Client: Which surface of the target does the binder cover?

Consultant: A helical stretch with exposed aromatic side chains, and an acidic loop beside it. The target is a hydrogenase maturation protease from the Parcubacteria group, possibly just one domain, and the binder is a nanobody. All structures and binding outcomes here are computed, and none has been measured.

Client: I number each chain sequentially, without an antibody scheme.

Target: MKIFIFGNPDIEEDSLPVKLMPQLKKQVPNFDFVHLDPNEEWGEIPEHFVMIDTVQGIDGVMVFNDLEKIEQTPLVSLHDFDVVANLKWLKKLGTIKKITIIGVPTGGMDVNDIAESINNILINLRM

Starting nanobody: DVQLQASGGGSVQAGGSLRLSCVASQNLLDFFLLGWYRQVPGSQRERVALIADDRTNYAGSVEGRFTISRDNAKNSIYLQMNNLKPEDSAVYYCRAKNLRIYWGQGTQVTVSS

Co-folded model of the target and the binder:
Amino acid sequence: MKIFIFGNPDIEEDSLPVKLMPQLKKQVPNFDFVHLDPNEEWGEIPEHFVMIDTVQGIDGVMVFNDLEKIEQTPLVSLHDFDVVANLKWLKKLGTIKKITIIGVPTGGMDVNDIAESINNILINLRM
Amino acid sequence: DVQLQASGGGSVQAGGSLRLSCVASQNLLDFFLLGWYRQVPGSQRERVALIADDRTNYAGSVEGRFTISRDNAKNSIYLQMNNLKPEDSAVYYCRAKNLRIYWGQGTQVTVSS
């Protein structure tokens, strides 16, 4: 199962998902973690799009199963306009049928706690 | 094969205005994400303004001064640039995206103090 990672390692508040990739690969080796750049061409996209991205306005790791839920939640947003545009278009085309967003906070949480929360979420997705 | 032709650059004094145009060789409705980027020598291209459907997004440094728009009948997108500053001097590129990414050749904007 592919898990798509968004983030820019050169931007501190947006780097955490990318910086977690080595630890996640060790802890949950059955998942294929793929870093996507929303400003590049995307390859083959599965019908169930599972992603990890920084979400502004959350205090801990959260799961969103609907893009509209993030957009309608006060003070909560995905950081990158391009990611939202790509997902909306792929969903409109029918390429994506289900989206699971694992939101990581911009700060204030221990990296090991974030990784543990993500691991638990991913294990439950396989079931 | 998609071609994007950018134009409207030039030299202007600080506080002035310019309007950039970008004409696509095919229907703009074939693209879901359109925008303008700019680049100064020695730096990466930076996002200036994006448009997707009825939503727009601007870099903080240009918000309130620049306006992106589109005219589907003319296969064109525009960047209205008001209250120009010397730091806005750059080569401006239009970009269109669907499954692929297409860039225009760029148009030079030079703002003198």
């Amino acid at each position: 199962m592919k898990i798509f990672i968004f983030g820019n390692p050169d931007i501190e508040e947006d780097s955490l998902p990318v910086k977690l990739m080595p630890q996640l690969k060790k802890q949950v080796p059955n998942f294929d973690f793929v870093h996507l750049d929303p400003n590049e061409e995307w390859g083959e996209i599965p019908e169930h799009f599972v992603m990890i991205d920084t979400v502004q306005g959350i205090d801990g790791v959260m799961v969103f199963n609907d893009l509209e839920k993030i957009e309608q939640t006060p003070l909560v947003s995905l950081h990158d306009f391009d990611v939202v545009a790509n997902l909306k278009w792929l969903k409109k085309l029918g390429t994506i049928k289900k989206i699971t967003i694992i939101g990581v906070p911009t700060g204030g949480m221990d990296v090991n706690d974030i990784a543990e929360s993500i691991n638990n979420i991913l294990i439950n997705l396989r079931m | 094969d998609v071609q994007l032709q950018a134009s409207g650059g030039g030299s202007v004094q600080a506080g002035g205005s310019l309007r950039l145009s970008c004409v696509a060789s095919q229907n703009l409705l074939d693209f879901f994400l359109l925008g303008w980027y700019r680049q100064v020598p020695g730096s990466q291209r930076e996002r200036v303004a994006l448009i997707a459907d009825d939503r727009t997004n601007y870099a903080g440094s240009v918000e309130g001064r620049f306006t992106i728009s589109r005219d589907n009948a003319k296969n064109s997108i525009y960047l209205q640039m008001n209250n120009l500053k010397p730091e806005d001097s750059a080569v401006y590129y239009c970009r269109a995206k669907n499954l692929r990414i297409y860039w225009g050749q760029g148009t030079q904007v030079t703002v003198s103090s």

What does F32Y do in CDR1?

Consultant: The binder's Phe32 rests against the target's Ala85, Asn86 and Trp89. The variant underperforms by a wide margin in silico. It has no reliable pose, so I can only suggest that the site lacks room for the added hydroxyl.

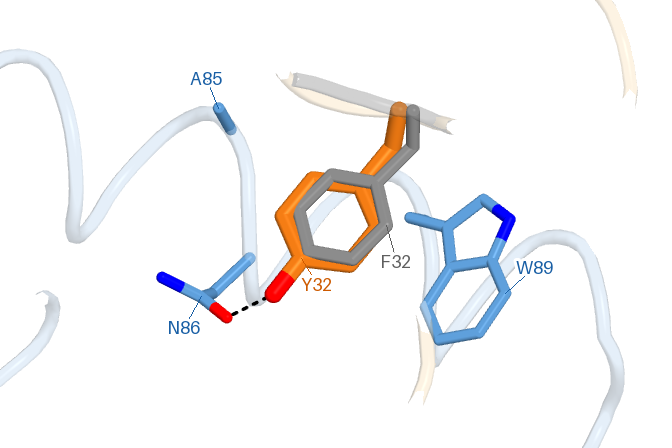
F32Y beside target Ala85, Asn86 and Trp89, with the old side chain gray, the new one orange and target residues blue. Only one of the repeated predictions is pictured each time, with dashes for its possible hydrogen bonds; only those that persist from model to model count as bonds in the text.

Client: And A52Y, in CDR2?

Consultant: Ala52 touches the target's Phe81. This mutation is expected to reduce affinity. Tyrosine keeps that contact and reaches target Ala85 and Lys88, while the binder's Arg55 gains a salt bridge to target Glu71. These added contacts don't explain the decline.

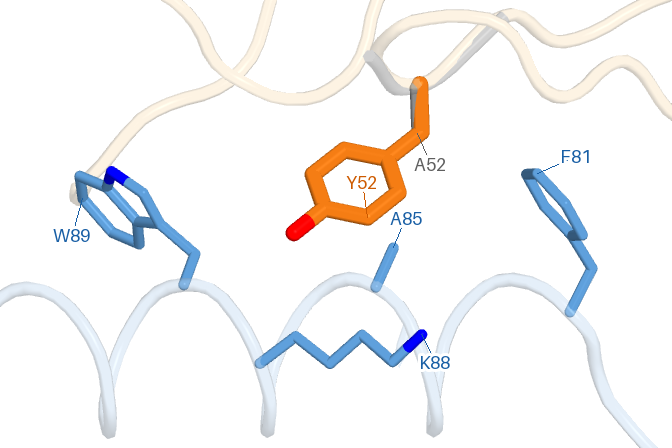
A52Y with target Phe81, Ala85, Lys88 and Trp89.

Client: What about R100K, in CDR3?

Consultant: Arg100 lies against the target's Glu41. Predicted binding is essentially unchanged, so the parent sequence stays. Lysine makes the same contact, and either long, positive side chain seems to suit this acidic neighbor.

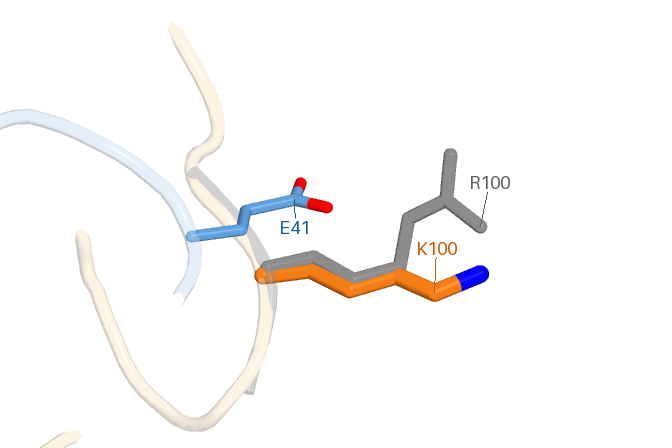
R100K next to target Glu41.

Client: Suppose they are combined as F32Y+R100K?

Consultant: Phe32 sits on target Ala85, Asn86 and Trp89, and Arg100 on target Glu41. The pair badly underperforms in silico and yields no dependable pose. The single mutations point to the tyrosine as the cause.

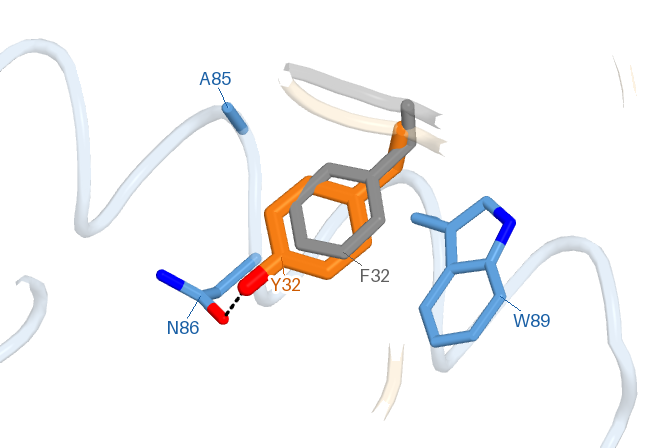
F32Y, from the paired variant, with target Ala85, Asn86 and Trp89.

Client: How does F32L fare?

Consultant: It replaces the same ring on target Ala85, Asn86 and Trp89, and is expected to reduce affinity. Leucine still touches those residues, but the binder's Leu33 loses target Asp82, and its Lys97 loses hydrogen bonds to the backbone of target Pro38 and Glu40. A branched side chain may fit here less well than a flat ring.

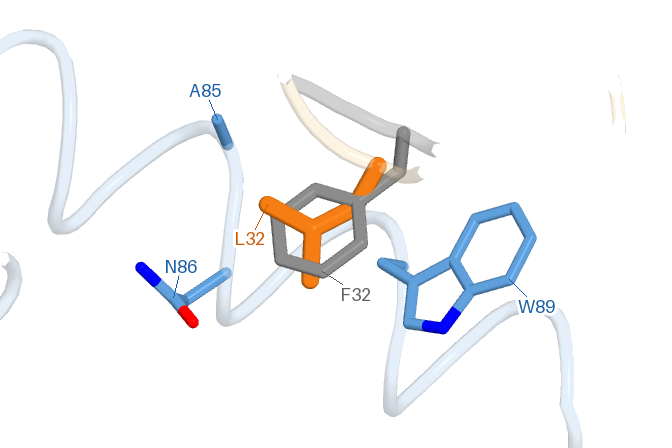
F32L against target Ala85, Asn86 and Trp89.

Client: And F32N+I101L?

Consultant: Besides Phe32 on the target helix, this changes Ile101, which lies against target Glu40 and Glu41 and hydrogen-bonds to Glu41 through its backbone. The variant underperforms in silico. Its pose is uncertain and neither mutation appears alone, so I can't divide the blame.

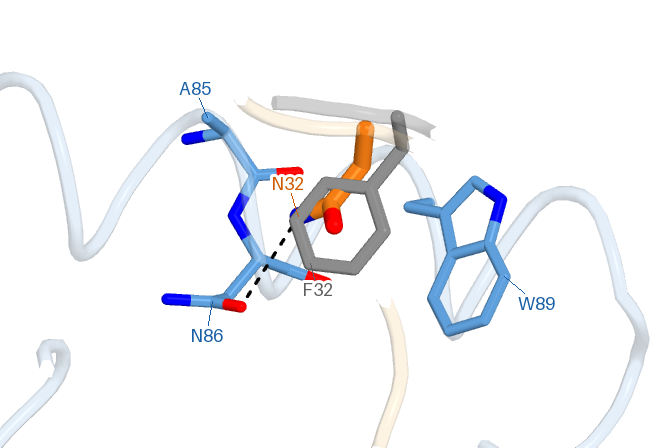
F32N near target Ala85, Asn86 and Trp89.

Client: What happens with L50D, in CDR2?

Consultant: Leu50 leans on the target's Phe81. A sharp drop in affinity is expected, and no convincing pose emerges. Aspartate carries its charge close to the backbone, perhaps leaving it poorly solvated near that ring and the target's Asp82.

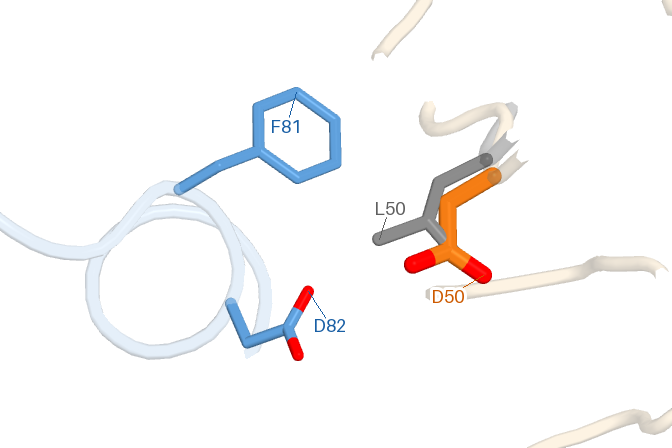
L50D with target Phe81 and Asp82.

Client: What about F32H?

Consultant: Again the outgoing ring contacts target Ala85, Asn86 and Trp89. This variant outperforms in silico and becomes the parent sequence. Histidine stays against Ala85 and Trp89 and adds a hydrogen bond to Asn86, so a compact ring with a polar edge seems to suit the site. The binder's Lys97 loses its bonds to the backbone of target Pro38 and Glu40, as with leucine, so that loss alone is unlikely to explain leucine's result.

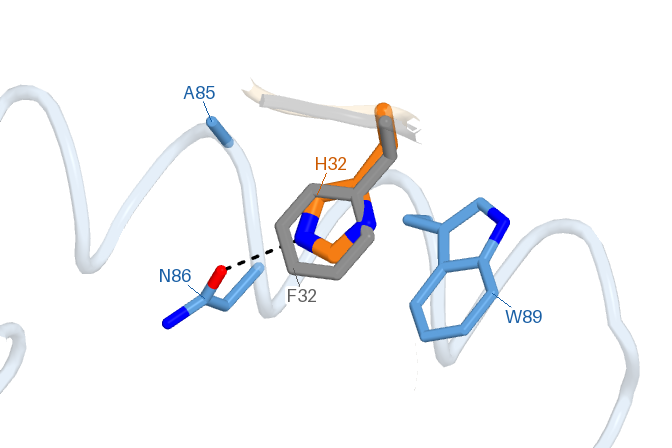
F32H alongside target Ala85, Asn86 and Trp89.

Client: With His32 in place, what does L50G+L99A do?

Consultant: Leu50 contacts the target's Phe81, and Leu99 its Trp89. The variant performs about level in silico and isn't kept. Gly50 only grazes Phe81, Ala99 only brushes target Glu41 and Trp89, and the binder's Arg95 loses its hydrogen bond to the backbone of target Asn39. Those losses don't explain an even result, though it hints that neither leucine is essential.

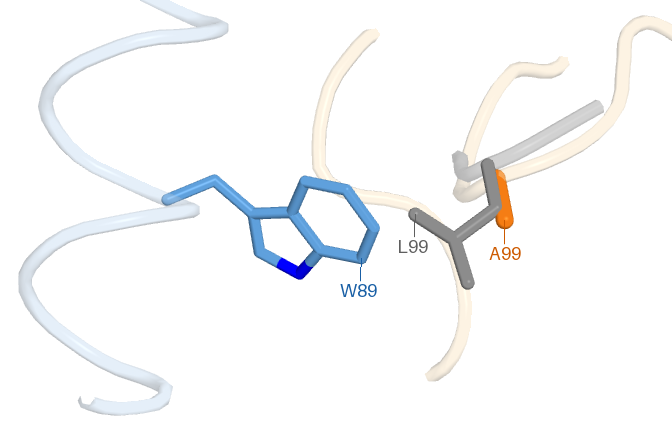
L99A beside target Trp89.

Client: And L33P, in CDR1?

Consultant: Leu33 sits against the target's Phe81 and Asp82. Proline is expected to reduce affinity greatly, and the complex has no trustworthy pose. It shortens the side chain, constrains the backbone and removes an amide hydrogen, any of which could unsettle this spot beside the binder's His32.

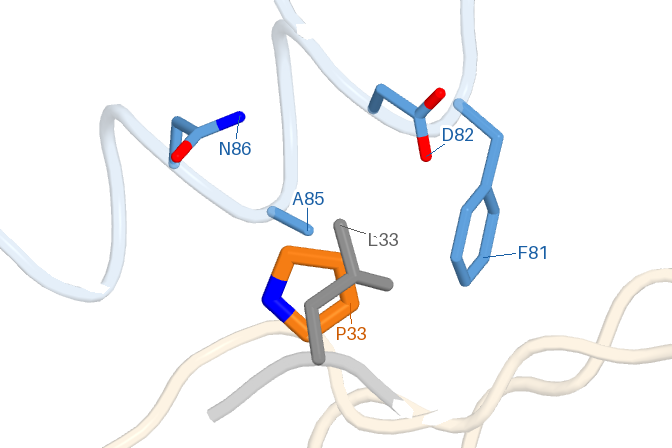
L33P with target Phe81, Asp82, Ala85 and Asn86.

Client: How about L29K+L99W?

Consultant: Leu29 makes no lasting contact with the target, while Leu99 touches its Trp89. Together the mutations are expected to enhance affinity, and both enter the parent sequence. Lys29 also has no stable contact, but Trp99 spreads across target Trp89, Leu90 and Leu93. Covering more of that hydrophobic patch is the likely reason, although no variant separates the two mutations.

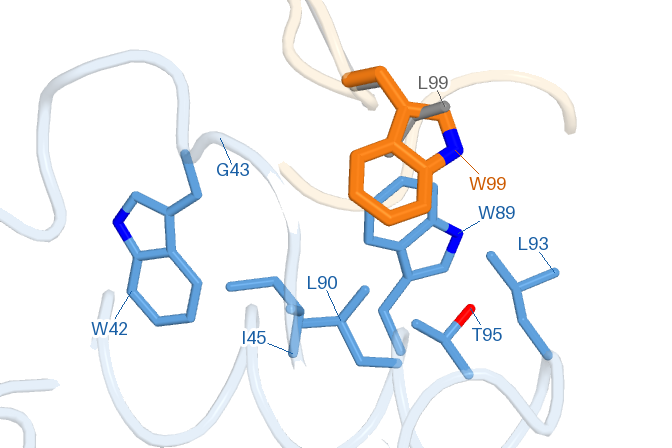
L99W among target residues including Trp42, Trp89, Leu90 and Leu93.

Client: What does L33Y do?

Consultant: It replaces the leucine on target Phe81 and Asp82, and the variant underperforms severely in silico. No reliable pose is available to inspect. Taken with proline, the result suggests a snug site that accepts neither extra bulk nor a short, rigid residue.

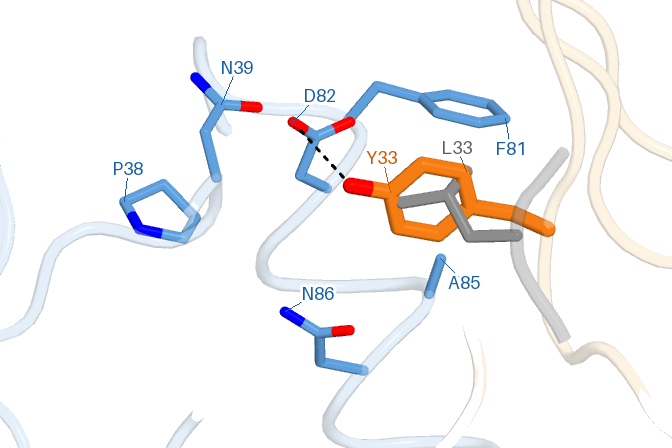
L33Y near target Asn39, Phe81, Asp82 and Asn86.

Client: And R95N, in CDR3?

Consultant: Arg95 hydrogen-bonds to the backbone of the target's Asn39. Lower affinity is expected. Asn95 has no persistent target contact, and although the binder's Ile101 now touches Asn39, that apparently doesn't compensate. Asparagine probably lacks the reach, and it gives up a positive charge near an acidic surface.

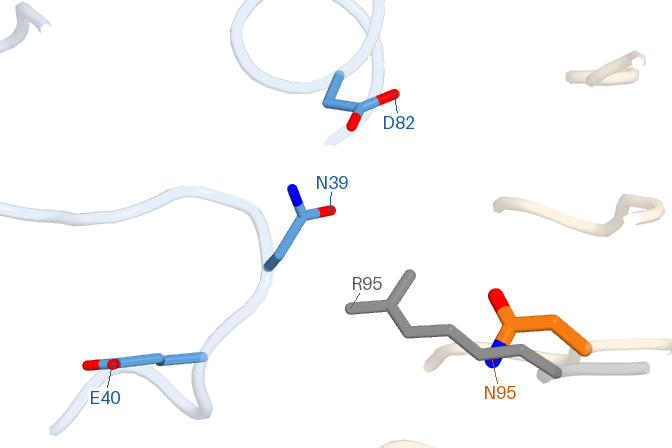
R95N with target Asn39, Glu40 and Asp82.

Client: What about L50E?

Consultant: The leucine there rests on the target's Phe81. The variant outperforms in silico, so Glu50 joins the parent sequence. Glutamate still lies against Phe81, but brings a negative charge close to target Asp82, so the contacts don't explain the gain. Its extra methylene may let the charge escape toward solvent where aspartate's could not, though aspartate was in an earlier parent sequence. That would also fit the tolerance of uncharged leucine and glycine.

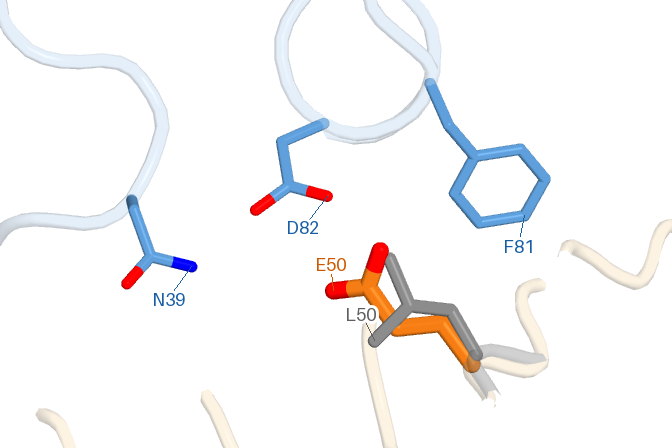
L50E beside target Asn39, Phe81 and Asp82.

Client: How does I101Y fare?

Consultant: Ile101 lies along target Glu40 and Glu41, with its backbone hydrogen-bonded to Glu41. The mutation is expected to reduce affinity substantially. Tyrosine touches target Asn39 and Glu40 and bonds to the backbone of Pro38 and Glu40, but lets go of Glu41. The binder's Arg95 trades its bond to target Asn39 for a salt bridge with Asp82, and its Lys97 loses target Asn86. The larger ring seems to pull CDR3 out of its earlier arrangement.

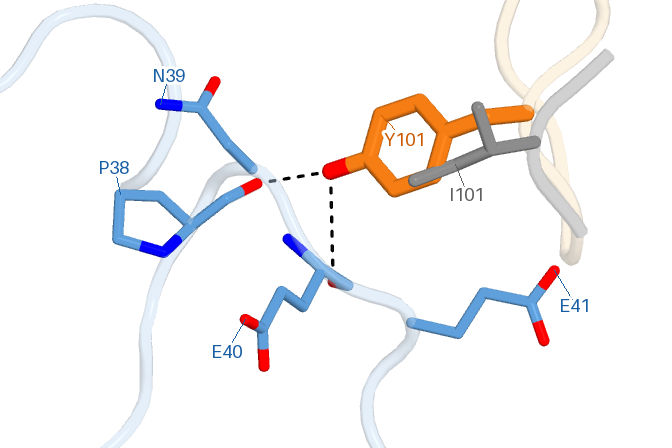
I101Y against target Pro38, Asn39, Glu40 and Glu41.

Client: And N98F?

Consultant: Asn98 touches the target's Trp89. In silico, the variant underperforms by a long way. Phenylalanine keeps that contact and the binder's Lys97 regains the backbone of target Glu40. However, the binder's His32 leaves target Ala85, and its Arg100 loses a salt bridge that the parent sequence makes with target Glu41. Another ring around Trp89 may crowd its neighbors.

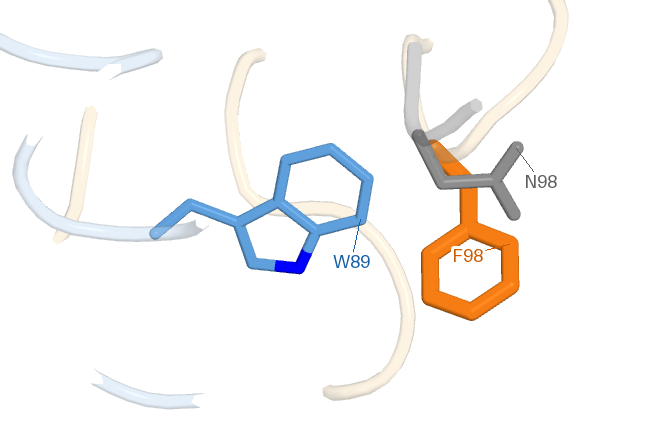
N98F next to target Trp89.

Client: What does R95V do?

Consultant: It removes the arginine that bonds to the backbone of target Asn39. A large fall in affinity is expected. Valine makes no lasting target contact and has no side-chain hydrogen-bond donor. With the asparagine result, this suggests the position needs length and probably positive charge.

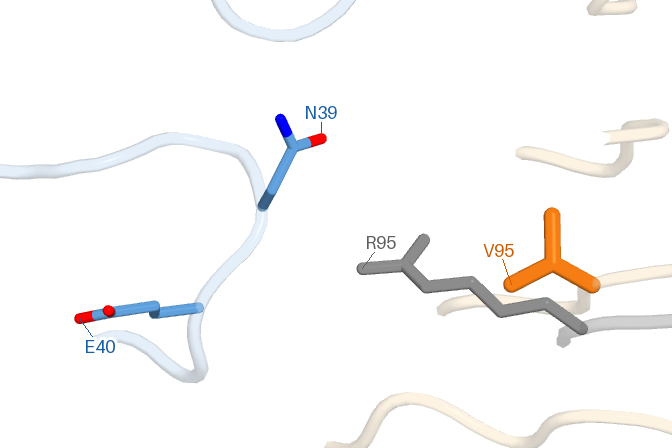
R95V near target Asn39 and Glu40.

Client: And I101S?

Consultant: Ile101 provides the contact with target Glu40 and Glu41 and the backbone bond to Glu41. Serine underperforms heavily in silico, with no credible pose. It could in principle make the same backbone bond, so I infer that isoleucine's size and branched shape help hold the loop in position.

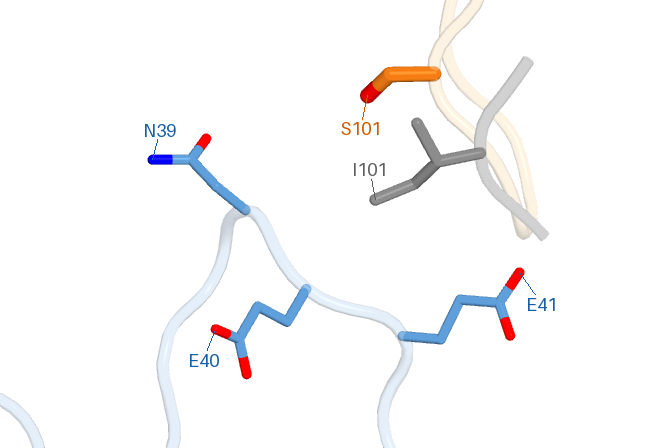
I101S with target Asn39, Glu40 and Glu41.

Client: Which design comes out best overall?

Consultant: The one carrying L29K+F32H+L50E+L99W. It far outperforms the starting nanobody in silico, though its predicted interface is only moderately confident.

Its sequence: DVQLQASGGGSVQAGGSLRLSCVASQNLKDFHLLGWYRQVPGSQRERVAEIADDRTNYAGSVEGRFTISRDNAKNSIYLQMNNLKPEDSAVYYCRAKNWRIYWGQGTQVTVSS

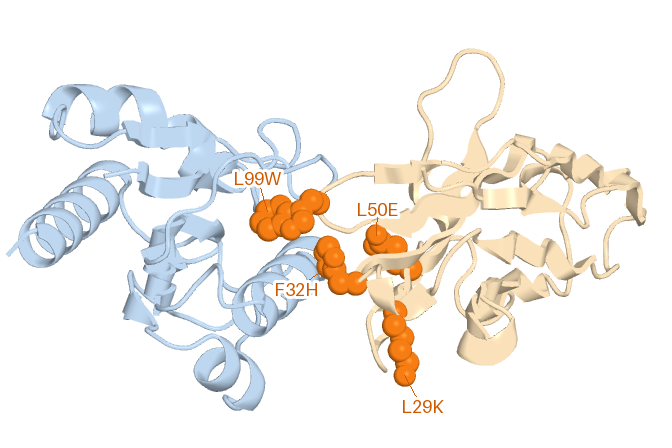
The whole final complex, with the target pale blue, the binder pale orange and side chains that differ from the start as orange spheres.

Client: So what does this target want from a binder?

Consultant: Along the target helix, the predictions favor a compact, hydrogen-bonding ring at binder position 32, facing Ala85, Asn86 and Trp89. They also favor a broad aromatic at 99 covering Trp89, Leu90 and Leu93, with the caveat that it arrives together with Lys29. Around the target's Phe81, they prefer leucine at binder position 33, alanine over tyrosine at 52, and glutamate at 50, for reasons that remain unclear.

On the acidic loop, they favor the binder's Arg95 reaching target Asn39, arginine or lysine at 100 beside target Glu41, and isoleucine at 101. The modelled interface also retains binder Tyr37 bonded to target Asn39, binder Arg47 paired with target Asp82, and binder Lys97 bonded to target Asn86, though no variant mutates them.

In the binder, the predictions argue against tyrosine at 32, 33, 52 or 101, leucine at 32, proline at 33, aspartate at 50, phenylalanine at 98, and short side chains at 95 or 101. Extra bulk appears welcome where hydrophobic target surface is left to cover, and costly where it may displace neighboring contacts.